# A minibinder against a virion structural protein, substitution by substitution

Our target was a virion structural protein, and its partner was a minibinder of 78 residues. The site combined a helix, the edge of a strand and the loop just beyond that strand. Every structure and outcome here came from a computer prediction, and none from a laboratory measurement.

Here is the target sequence: MSNRAQCQYLRIFDSSTTYVRWQTYYVNQTITLDGASWSYMPFSASGITESGASGGKSVSLTVPATNSVVEAFNLALSYGRFCELKIYEFDSRLDNTAPQAGQTLIASYTAEVIDVSGTFTRLDVELGSSLSPVGAQVPPRKFTTYQIGSPLRI

And here is the starting binder: QRHIKFDTDLDELRRRIKREFGGYSQELYDLGMDVVDAYERGESREELYRMLRKIYRIVRGKIQNFLIFYILLSLANN

The two are predicted to dock like this:
Amino acid sequence: MSNRAQCQYLRIFDSSTTYVRWQTYYVNQTITLDGASWSYMPFSASGITESGASGGKSVSLTVPATNSVVEAFNLALSYGRFCELKIYEFDSRLDNTAPQAGQTLIASYTAEVIDVSGTFTRLDVELGSSLSPVGAQVPPRKFTTYQIGSPLRI
Amino acid sequence: QRHIKFDTDLDELRRRIKREFGGYSQELYDLGMDVVDAYERGESREELYRMLRKIYRIVRGKIQNFLIFYILLSLANN
């Protein structure tokens, strides 16, 4: 029990592209899982167990507010992109491979980025289901506004 | 339209503009401070956006300090 470790894998994606792939355990390493590279990002997630049931609780993420992270979530929020979160568990006393060969998938969650708030040091991201962005009275045709990349129009 | 919402201490924002925008140029420093000053005066969202477009043109192509820009954008969206 006390030697059980977790690595969480988060990607931000849409139907055509995966924009980021992050993992939480292998500090300052880029690791390969399922043929893709995953960069270290010390994010945390909460609400996974509660979101496994249909019931309206959202998963939330806390992520460092670096320039690249802020841009990634600004675009994700503006374009309605999705996050996929997978949590693997393993015994930290076993071998040192990254990722550990015997790791077990214990949770998987996919949802849209529906809200983002933050401070100078962190972003708080809400994941969930949205039929349309609340308060998105700027044109809902995201590709028109977001195609030029101006944050003043999204 | 969905935007990132920042909880910002304006004195801290001015200090960050000095360090981060000011580290690139006097022009970017002045533009960033002008946005905060205009916000405090209660200038319209449209006027704040005019200033932010100038900042965006500078930071998008040359500077990787998007955090300050997005915080300023959050002020304009309040």
């Amino acid at each position: 029990m006390s030697n059980r470790a977790q690595c969480q894998y988060l990607r931000i994606f849409d139907s055509s592209t995966t924009y980021v792939r992050w993992q939480t355990y292998y500090v300052n390493q880029t690791i390969t899982l399922d043929g893709a590279s995953w960069s270290y990002m010390p994010f945390s997630a909460s609400g996974i167990t509660e979101s496994g049931a249909s019931g309206g609780k959202s998963v939330s993420l806390t992520v460092p507010a670096t320039n690249s992270v802020v841009e990634a979530f600004n675009l994700a929020l503006s374009y309605g992109r999705f996050c996929e979160l997978k949590i693997y568990e393993f015994d930290s006393r076993l071998d040192n491979t990254a990722p550990q060969a015997g790791q077990t998938l214990i949770a998987s969650y996919t949802a849209e980025v529906i809200d983002v708030s933050g401070t100078f040091t962190r972003l708080d991201v809400e994941l969930g289901s949205s039929l349309s962005p609340v308060g998105a009275q700027v044109p809902p045709r995201k590709f028109t506004t977001y195609q030029i990349g101006s944050p003043l129009r999204i | 339209q969905r935007h990132i919402k920042f909880d910002t201490d304006l004195d801290e924002l001015r200090r960050r503009i000095k360090r981060e925008f000011g580290g690139y140029s006097q022009e970017l420093y002045d533009l960033g401070m002008d946005v905060v000053d205009a916000y405090e005066r209660g200038e319209s969202r449209e006027e704040l956006y005019r200033m932010l477009r100038k900042i965006y043109r500078i930071v998008r192509g040359k500077i990787q300090n998007f955090l300050i820009f997005y915080i300023l954008l959050s002020l304009a969206n309040n």

Let's get our bearings. Binder residues 5 to 7 formed a short strand that paired with the target's backbone at Val116 and Gly118. The binder's fourth helix lay against the target helix carrying Asn67, Glu71 and Asn74, while side chains from its first and fourth helices gathered around target Phe120. The binder also reached the target's C-terminal stretch, around Leu152. A script chose the substitutions, and each step was made on the best design so far, which I'll call the current lead.

## The binder's strand and N-terminal loop

We began with p.Lys5Arg, for which the model expected binding to hold. Both lysine and arginine formed a salt bridge with target Asp115 and backbone hydrogen bonds with target Val116 and Gly118. Arginine also leaned on target Ser117, to no evident advantage. One long, positive side chain apparently stood in for another, and the starting design remained the current lead.

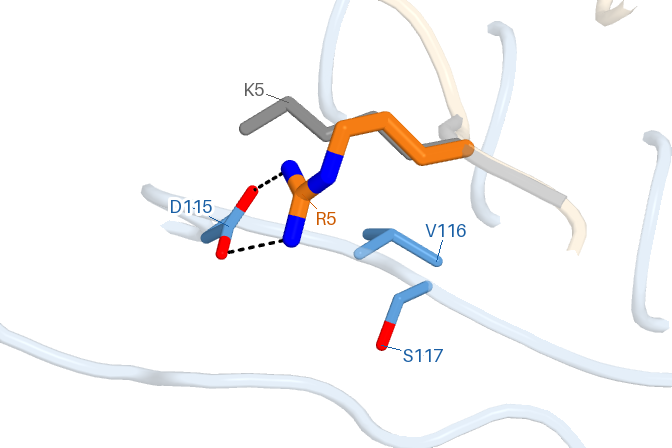
The p.Lys5Arg substitution, with the old side chain in gray, the new one in orange, and target Asp115, Val116 and Ser117 in blue. The close-ups each come from a single predicted structure, whose polar contacts are dashed; the discussion ignores those that don't recur across predictions.

The p.Arg2Gln variant probably bound far less strongly, going by the prediction. In the binder's opening loop, Arg2 had rested on target Leu77, hydrogen-bonded to its backbone and formed a salt bridge with target Glu112. With glutamine, the model could not place the binder reliably. Glutamine is shorter and uncharged, so reach, charge or both may have mattered. Arginine stayed.

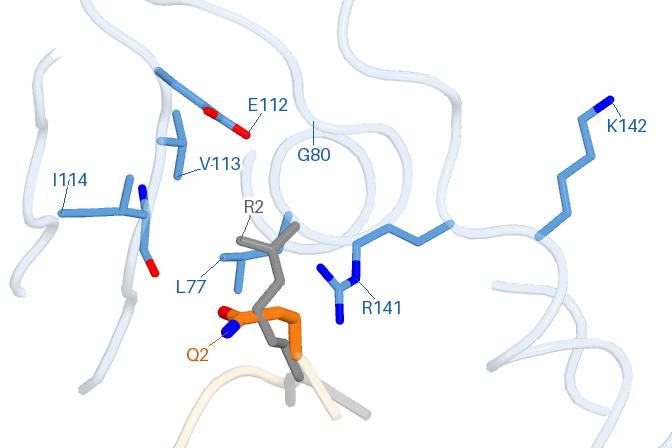
The p.Arg2Gln substitution among target residues including Leu77, Glu112 and Ile114.

## Around target Phe120 and Asn67

A quick pass on p.Glu12Asp suggested that it hurt predicted binding. Glu12, in the binder's first helix, had lain against target Phe120, whereas aspartate found no lasting contact. Binder Leu13 also left that ring, and binder Tyr56 and Phe66 lost their packing against target Ser150 and Glu71, respectively. Since the charge was unchanged, glutamate's extra methylene was plausibly what counted, and Glu12 was retained.

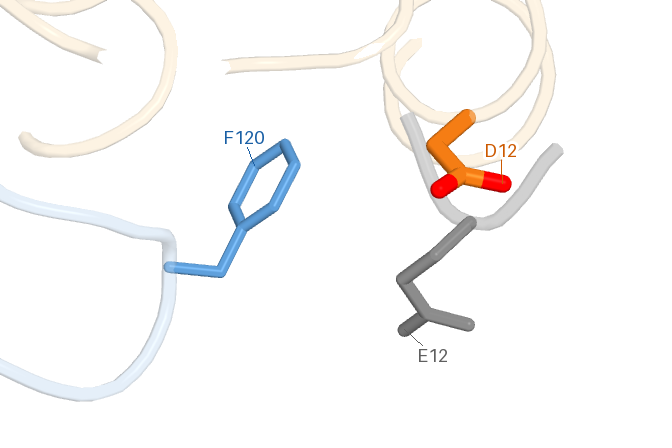
The p.Glu12Asp substitution beside target Phe120.

With p.Arg16Gln, the binder was predicted to grip the target worse. One turn further along that helix, glutamine still touched target Phe120, as arginine had. Elsewhere, the binder gained packing on target Val70 and Ala65, but lost it at Ser117 and Ser150, along with a hydrogen bond to Gly149. Arginine's flat, charged tip may have suited an aromatic ring better, though such scattered changes left the cause uncertain. The current lead stood.

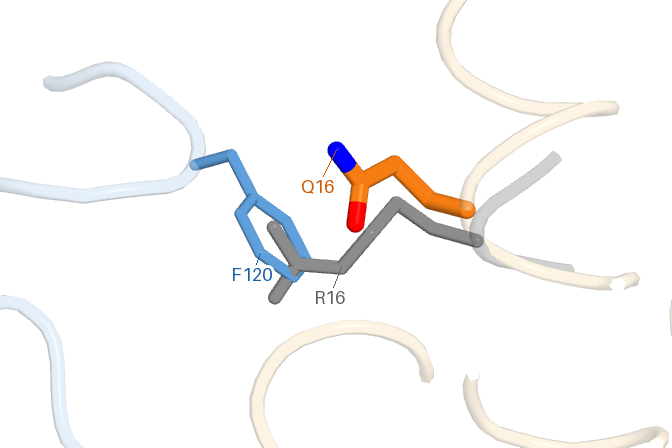
The p.Arg16Gln substitution beside target Phe120.

Modelled binding after p.Gln64Leu deteriorated. This fourth-helix position bonded to target Asn67 through its backbone, and leucine preserved that bond. Further off, binder Tyr56 exchanged target Gly149 and Ser150 for Leu152, and binder Phe66 came away from target Glu71. The local contacts offered no explanation, and the substitution was dropped.

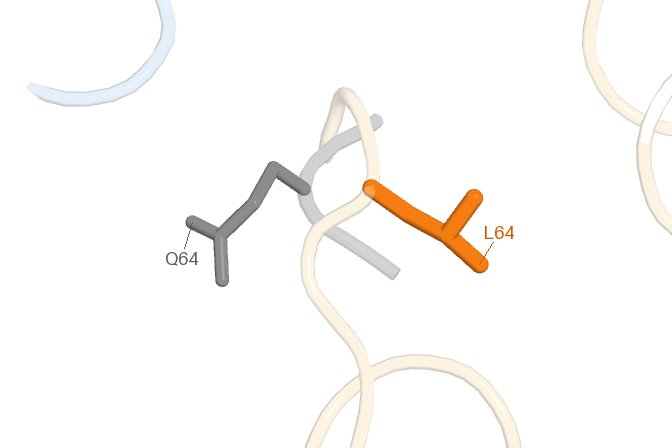
The p.Gln64Leu substitution, with the old binder laid onto the new pose and no target residue near enough to draw.

For p.Asp7Glu, the model expected binding to fall. This strand residue kept its backbone hydrogen bond with target Gly118. Binder Phe6 gained contact with target Val70, but binder Tyr70 lost its hydrogen bond to target Asn74, and binder Tyr56 left target Ser150. Perhaps the longer side chain disturbed the fit indirectly. Aspartate stayed.

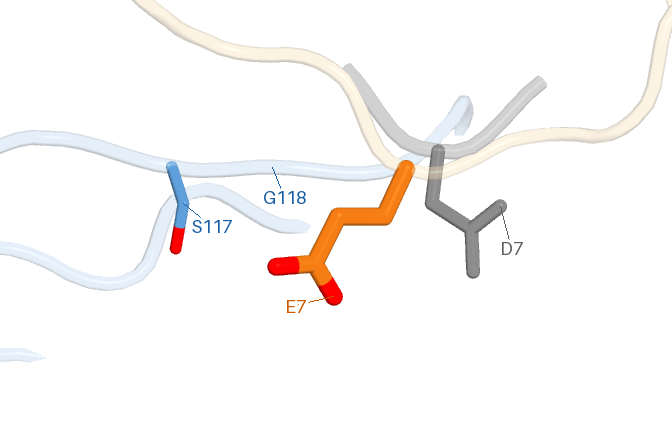
The p.Asp7Glu substitution with target Ser117 and Gly118.

The p.Leu13Met variant was predicted to bind far less strongly. Leu13 had sat against target Phe120 from the binder's first helix, and with methionine no trustworthy arrangement of the complex emerged. Both residues are hydrophobic, but leucine is branched and less flexible, so its shape may have been important. The starting design was still the current lead.

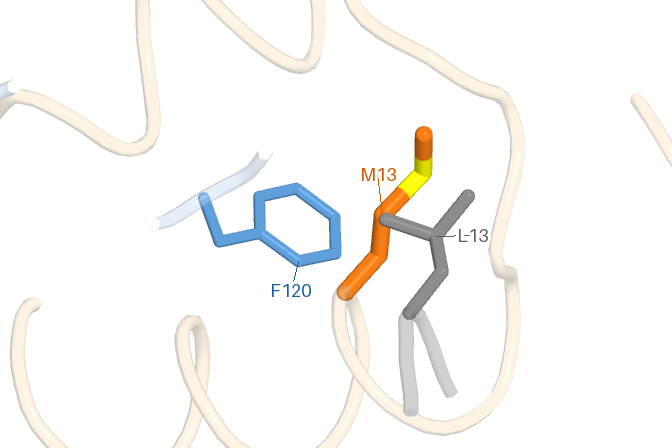
The p.Leu13Met substitution next to target Phe120.

A look at p.Phe66Lys showed a large gain in predicted binding. In the binder's fourth helix, Phe66 had placed an uncharged ring against the acidic target Glu71. Lysine kept contact with that glutamate and added a salt bridge to it. It also settled against target Asn67 while preserving the backbone hydrogen bond there.

Charge pairing seemed the likely reason, since lysine offers both a carbon chain for packing and a positive tip. Notice that binder Tyr56 and Phe69 gave up contacts with target Gly149, Ser150 and Pro151, which suggested that those were dispensable. This variant became the current lead.

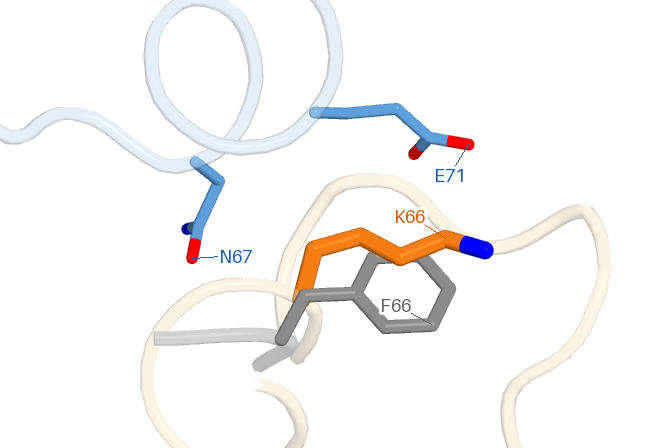
The p.Phe66Lys substitution with target Asn67 and Glu71.

## The loops flanking the binder's strand

With p.Asp9Glu, the binder's predicted grip was about the same. Either acidic residue only grazed target Phe120 from this loop, so the added length seemed to have little to act on. The backbone hydrogen bond between binder Gln64 and target Asn67 disappeared without apparent cost. The current lead kept Asp9.

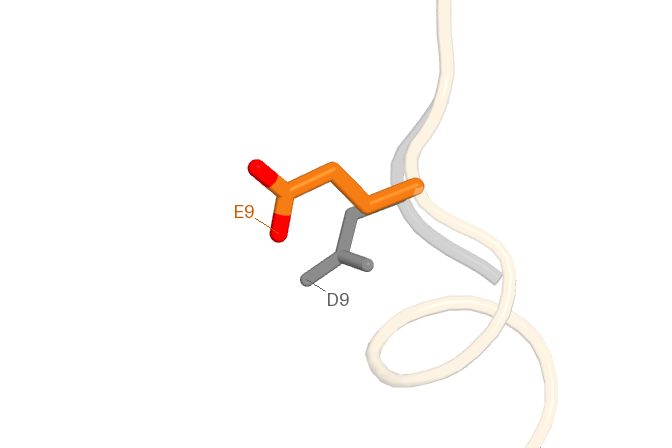
The p.Asp9Glu substitution, with no target residue close enough to be shown.

Computed binding after p.Thr8Val improved. Just past the binder's strand, Thr8 had touched target Phe120, and valine lay against both Phe120 and its neighbour Thr119. These side chains have nearly the same shape, with valine carrying a methyl where threonine has a hydroxyl. My reading is that the spot beside the aromatic ring preferred a wholly nonpolar surface. Val8 joined Lys66 in the current lead.

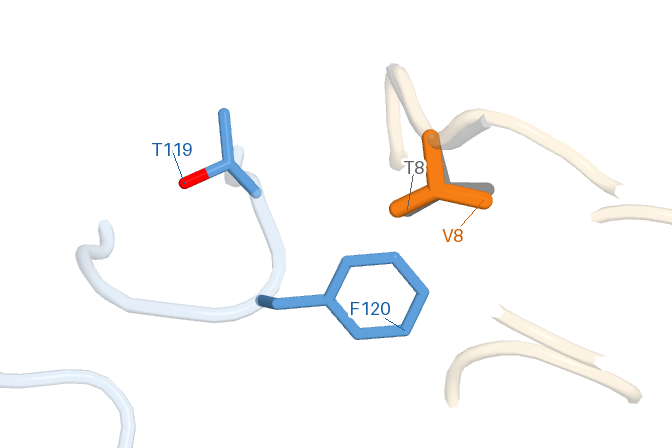
The p.Thr8Val substitution with target Thr119 and Phe120.

For p.His3Tyr, the model expected binding to stay about level. In the binder's opening loop, histidine and tyrosine alike only brushed target Leu77 and Val116, so the larger ring found nothing more to hold. A backbone hydrogen bond that binder Ile63 was by then making with target Asn67 dropped out. Histidine was kept.

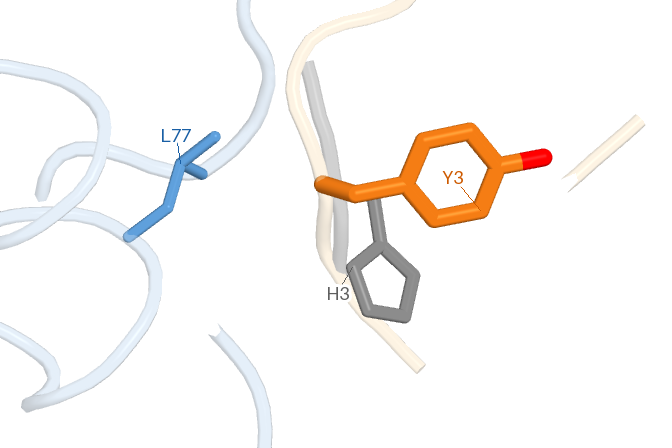
The p.His3Tyr substitution near target Leu77, with the old binder laid onto the new pose.

## The target's strand edge and the Phe120 loop

The p.Ile71Val variant probably bound about as strongly, in the model's view. Though smaller by a carbon, valine still reached target Phe120 from the fourth helix, and binder Leu67 gained contact with that ring, perhaps compensating. Meanwhile, binder Arg2 came close to the similarly charged target Arg141, and binder Ile63 lost its backbone bond to target Asn67. The substitution was not carried forward.

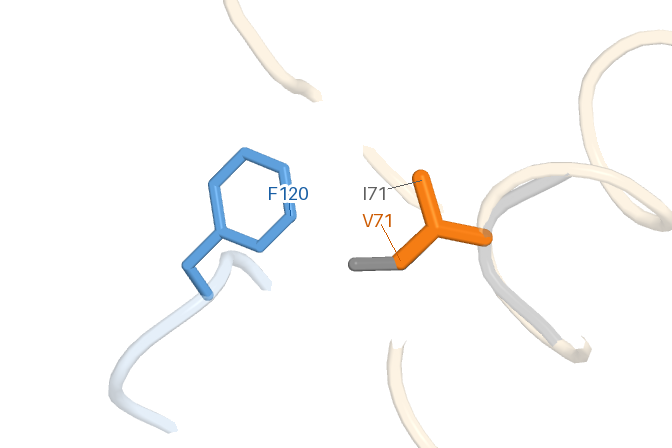
The p.Ile71Val substitution beside target Phe120, with the old binder superimposed on the new pose.

On a quick pass, p.Asp7Asn seemed neutral for predicted binding. The strand's backbone hydrogen bond to target Gly118 persisted, and no other contact changed. Recall that glutamate here, which kept the charge and added length, had fared worse. Size therefore seemed more important than charge, although those steps were made on different leads. Asp7 remained.

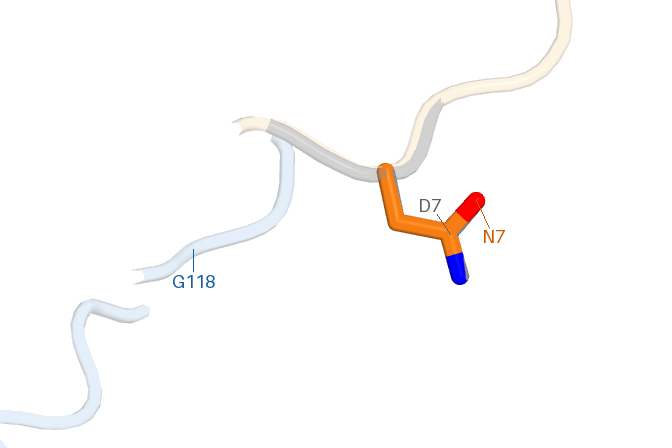
The p.Asp7Asn substitution at target Gly118, with the old binder laid onto the new pose.

With p.Arg16Phe/p.Leu67Tyr, the binder was expected to grip the target far worse. Binder Arg16 had rested on target Phe120, and binder Leu67 had made a backbone hydrogen bond to target Asn67. With both replaced, the model found no dependable placement. The new aromatic rings may have crowded the site, but neither was tried alone, so we could not divide the blame. Both were discarded.

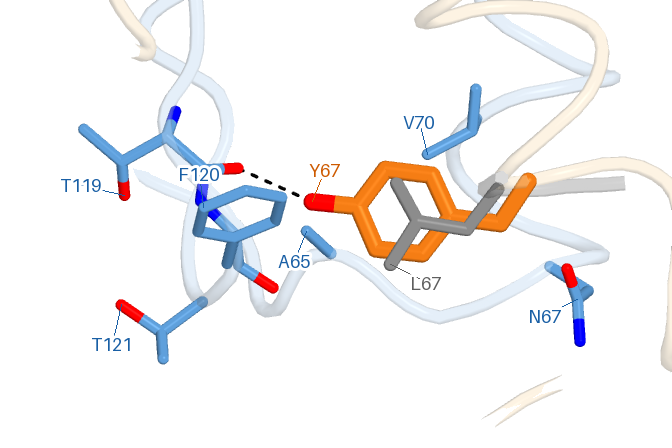
The p.Leu67Tyr substitution among target residues including Ala65, Asn67, Val70 and Phe120.

Predicted binding after p.Asp9Phe deteriorated sharply. Binder Asp9 had scarcely met target Phe120, yet phenylalanine left the whole pose uncertain, which the direct contacts did not explain. Since glutamate had been tolerated, this loop may have needed a polar or acidic residue, or had no room for a ring. The current lead was unchanged.

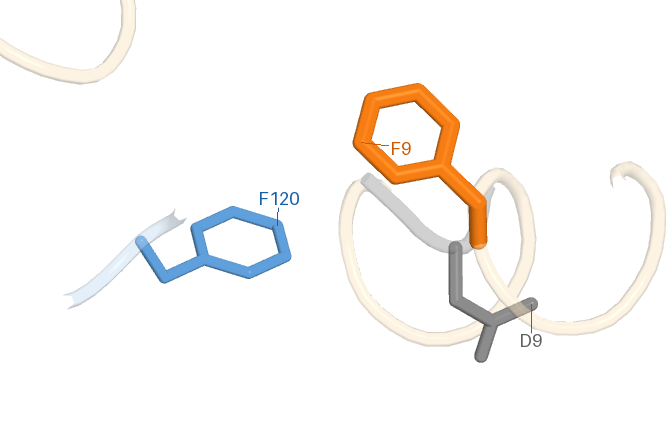
The p.Asp9Phe substitution near target Phe120, with the variant laid onto the earlier design's pose.

For p.Leu13Met, now tried alongside Val8 and Lys66, the model expected binding to fall steeply. Where leucine had nestled against target Phe120, methionine only skimmed it, and the binder shifted position. Binder Leu67 gained packing on target Ala65, Asn67 and Val70, while binder Ile63 lost its backbone bond to Asn67. A large loss in both backgrounds strengthened the inference that leucine's shape helped seat the binder. Leu13 stayed.

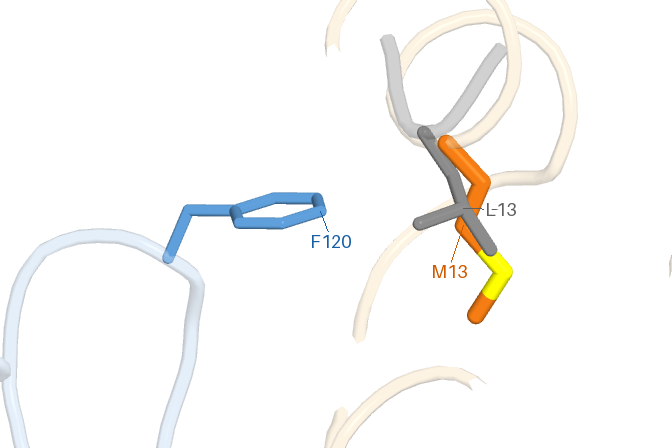
The p.Leu13Met substitution beside target Phe120, with the old binder superimposed on the new pose.

## Along the target helix

The p.Asn65Phe/p.Leu73Met variant probably bound more strongly, according to the model. Both positions lay in the binder's fourth helix. Before and after, residue 65 made only glancing contact with target Asn67, and residue 73 had no consistent partner on the target. Nearby, binder Ile63 gained packing on target Glu71 and lost its backbone bond to Asn67. The helix may have settled a little differently, but neither substitution could be credited alone. Both entered the current lead.

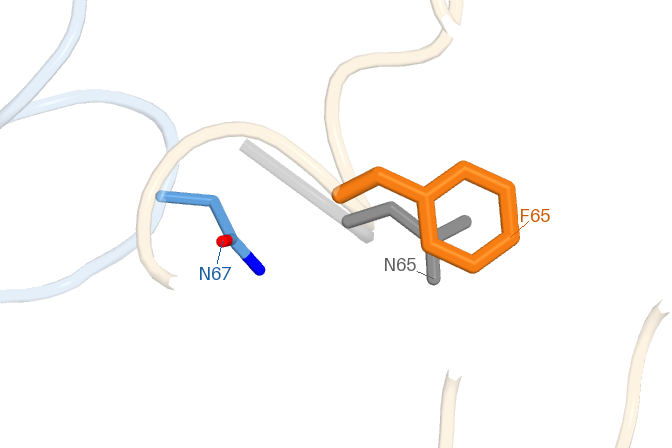
The p.Asn65Phe substitution near target Asn67.

Another pass on p.His3Tyr, in this background, left predicted binding about the same. Once again, either ring made only faint contact with target Leu77 and Val116, consistent with a side chain at the margin of the interface. His3 was retained.

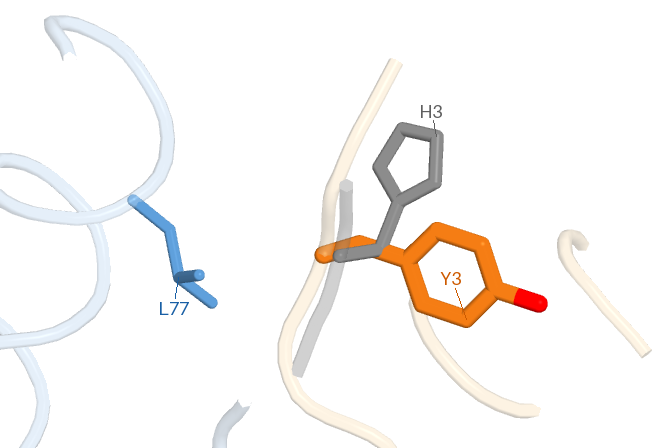
The p.His3Tyr substitution beside target Leu77, with the old binder laid onto the new pose.

## The interface as a whole

The best design overall carried p.Thr8Val/p.Asn65Phe/p.Phe66Lys/p.Leu73Met. It was predicted to bind far better than the starting binder, and the model was confident of its interface.

Here is its sequence: QRHIKFDVDLDELRRRIKREFGGYSQELYDLGMDVVDAYERGESREELYRMLRKIYRIVRGKIQFKLIFYILMSLANN

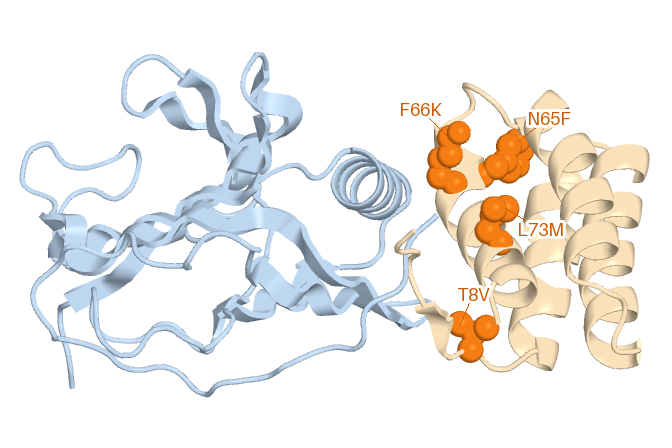
The whole final complex, with the target in pale blue, the binder in pale orange, and side chains that differ from the start as orange spheres.

So what did this target want from a binder? First, the predictions favored a short strand at binder positions 5 to 7, paired with target Val116 and Gly118, with binder Ile4 and Phe6 providing hydrophobic packing. Position 5 accepted lysine or arginine, and position 7 a short polar residue, aspartate or asparagine. Ahead of the strand, the long, positive Arg2 ended up against target Leu77 and bonded to the backbone of target Ile114.

Second, they favored a close-fitting collar around target Phe120. The binder supplied it with branched hydrophobic residues at positions 8, 13 and 71, and with the long side chains of Glu12 and Arg16.

Third, along the target helix, they favored a positive side chain at binder position 66 facing target Glu71, the change behind the largest predicted gain. Around it, the binder's backbone bonded to target Asn67, binder Ile63 added packing, and binder Tyr70 hydrogen-bonded to target Glu71 and Asn74. Binder Phe65 and Met73 were favored as a pair, for reasons that remained unclear.

Finally, the predictions argued against shortening binder residues 2, 12 or 16, lengthening residue 7, or putting leucine at 64. They went strongly against methionine at 13, phenylalanine at 9, and aromatic rings at 16 and 67 together. Around target Phe120, added hydrophobicity was favored where it preserved the side chain's shape, and extra aromatic bulk was the thing to avoid.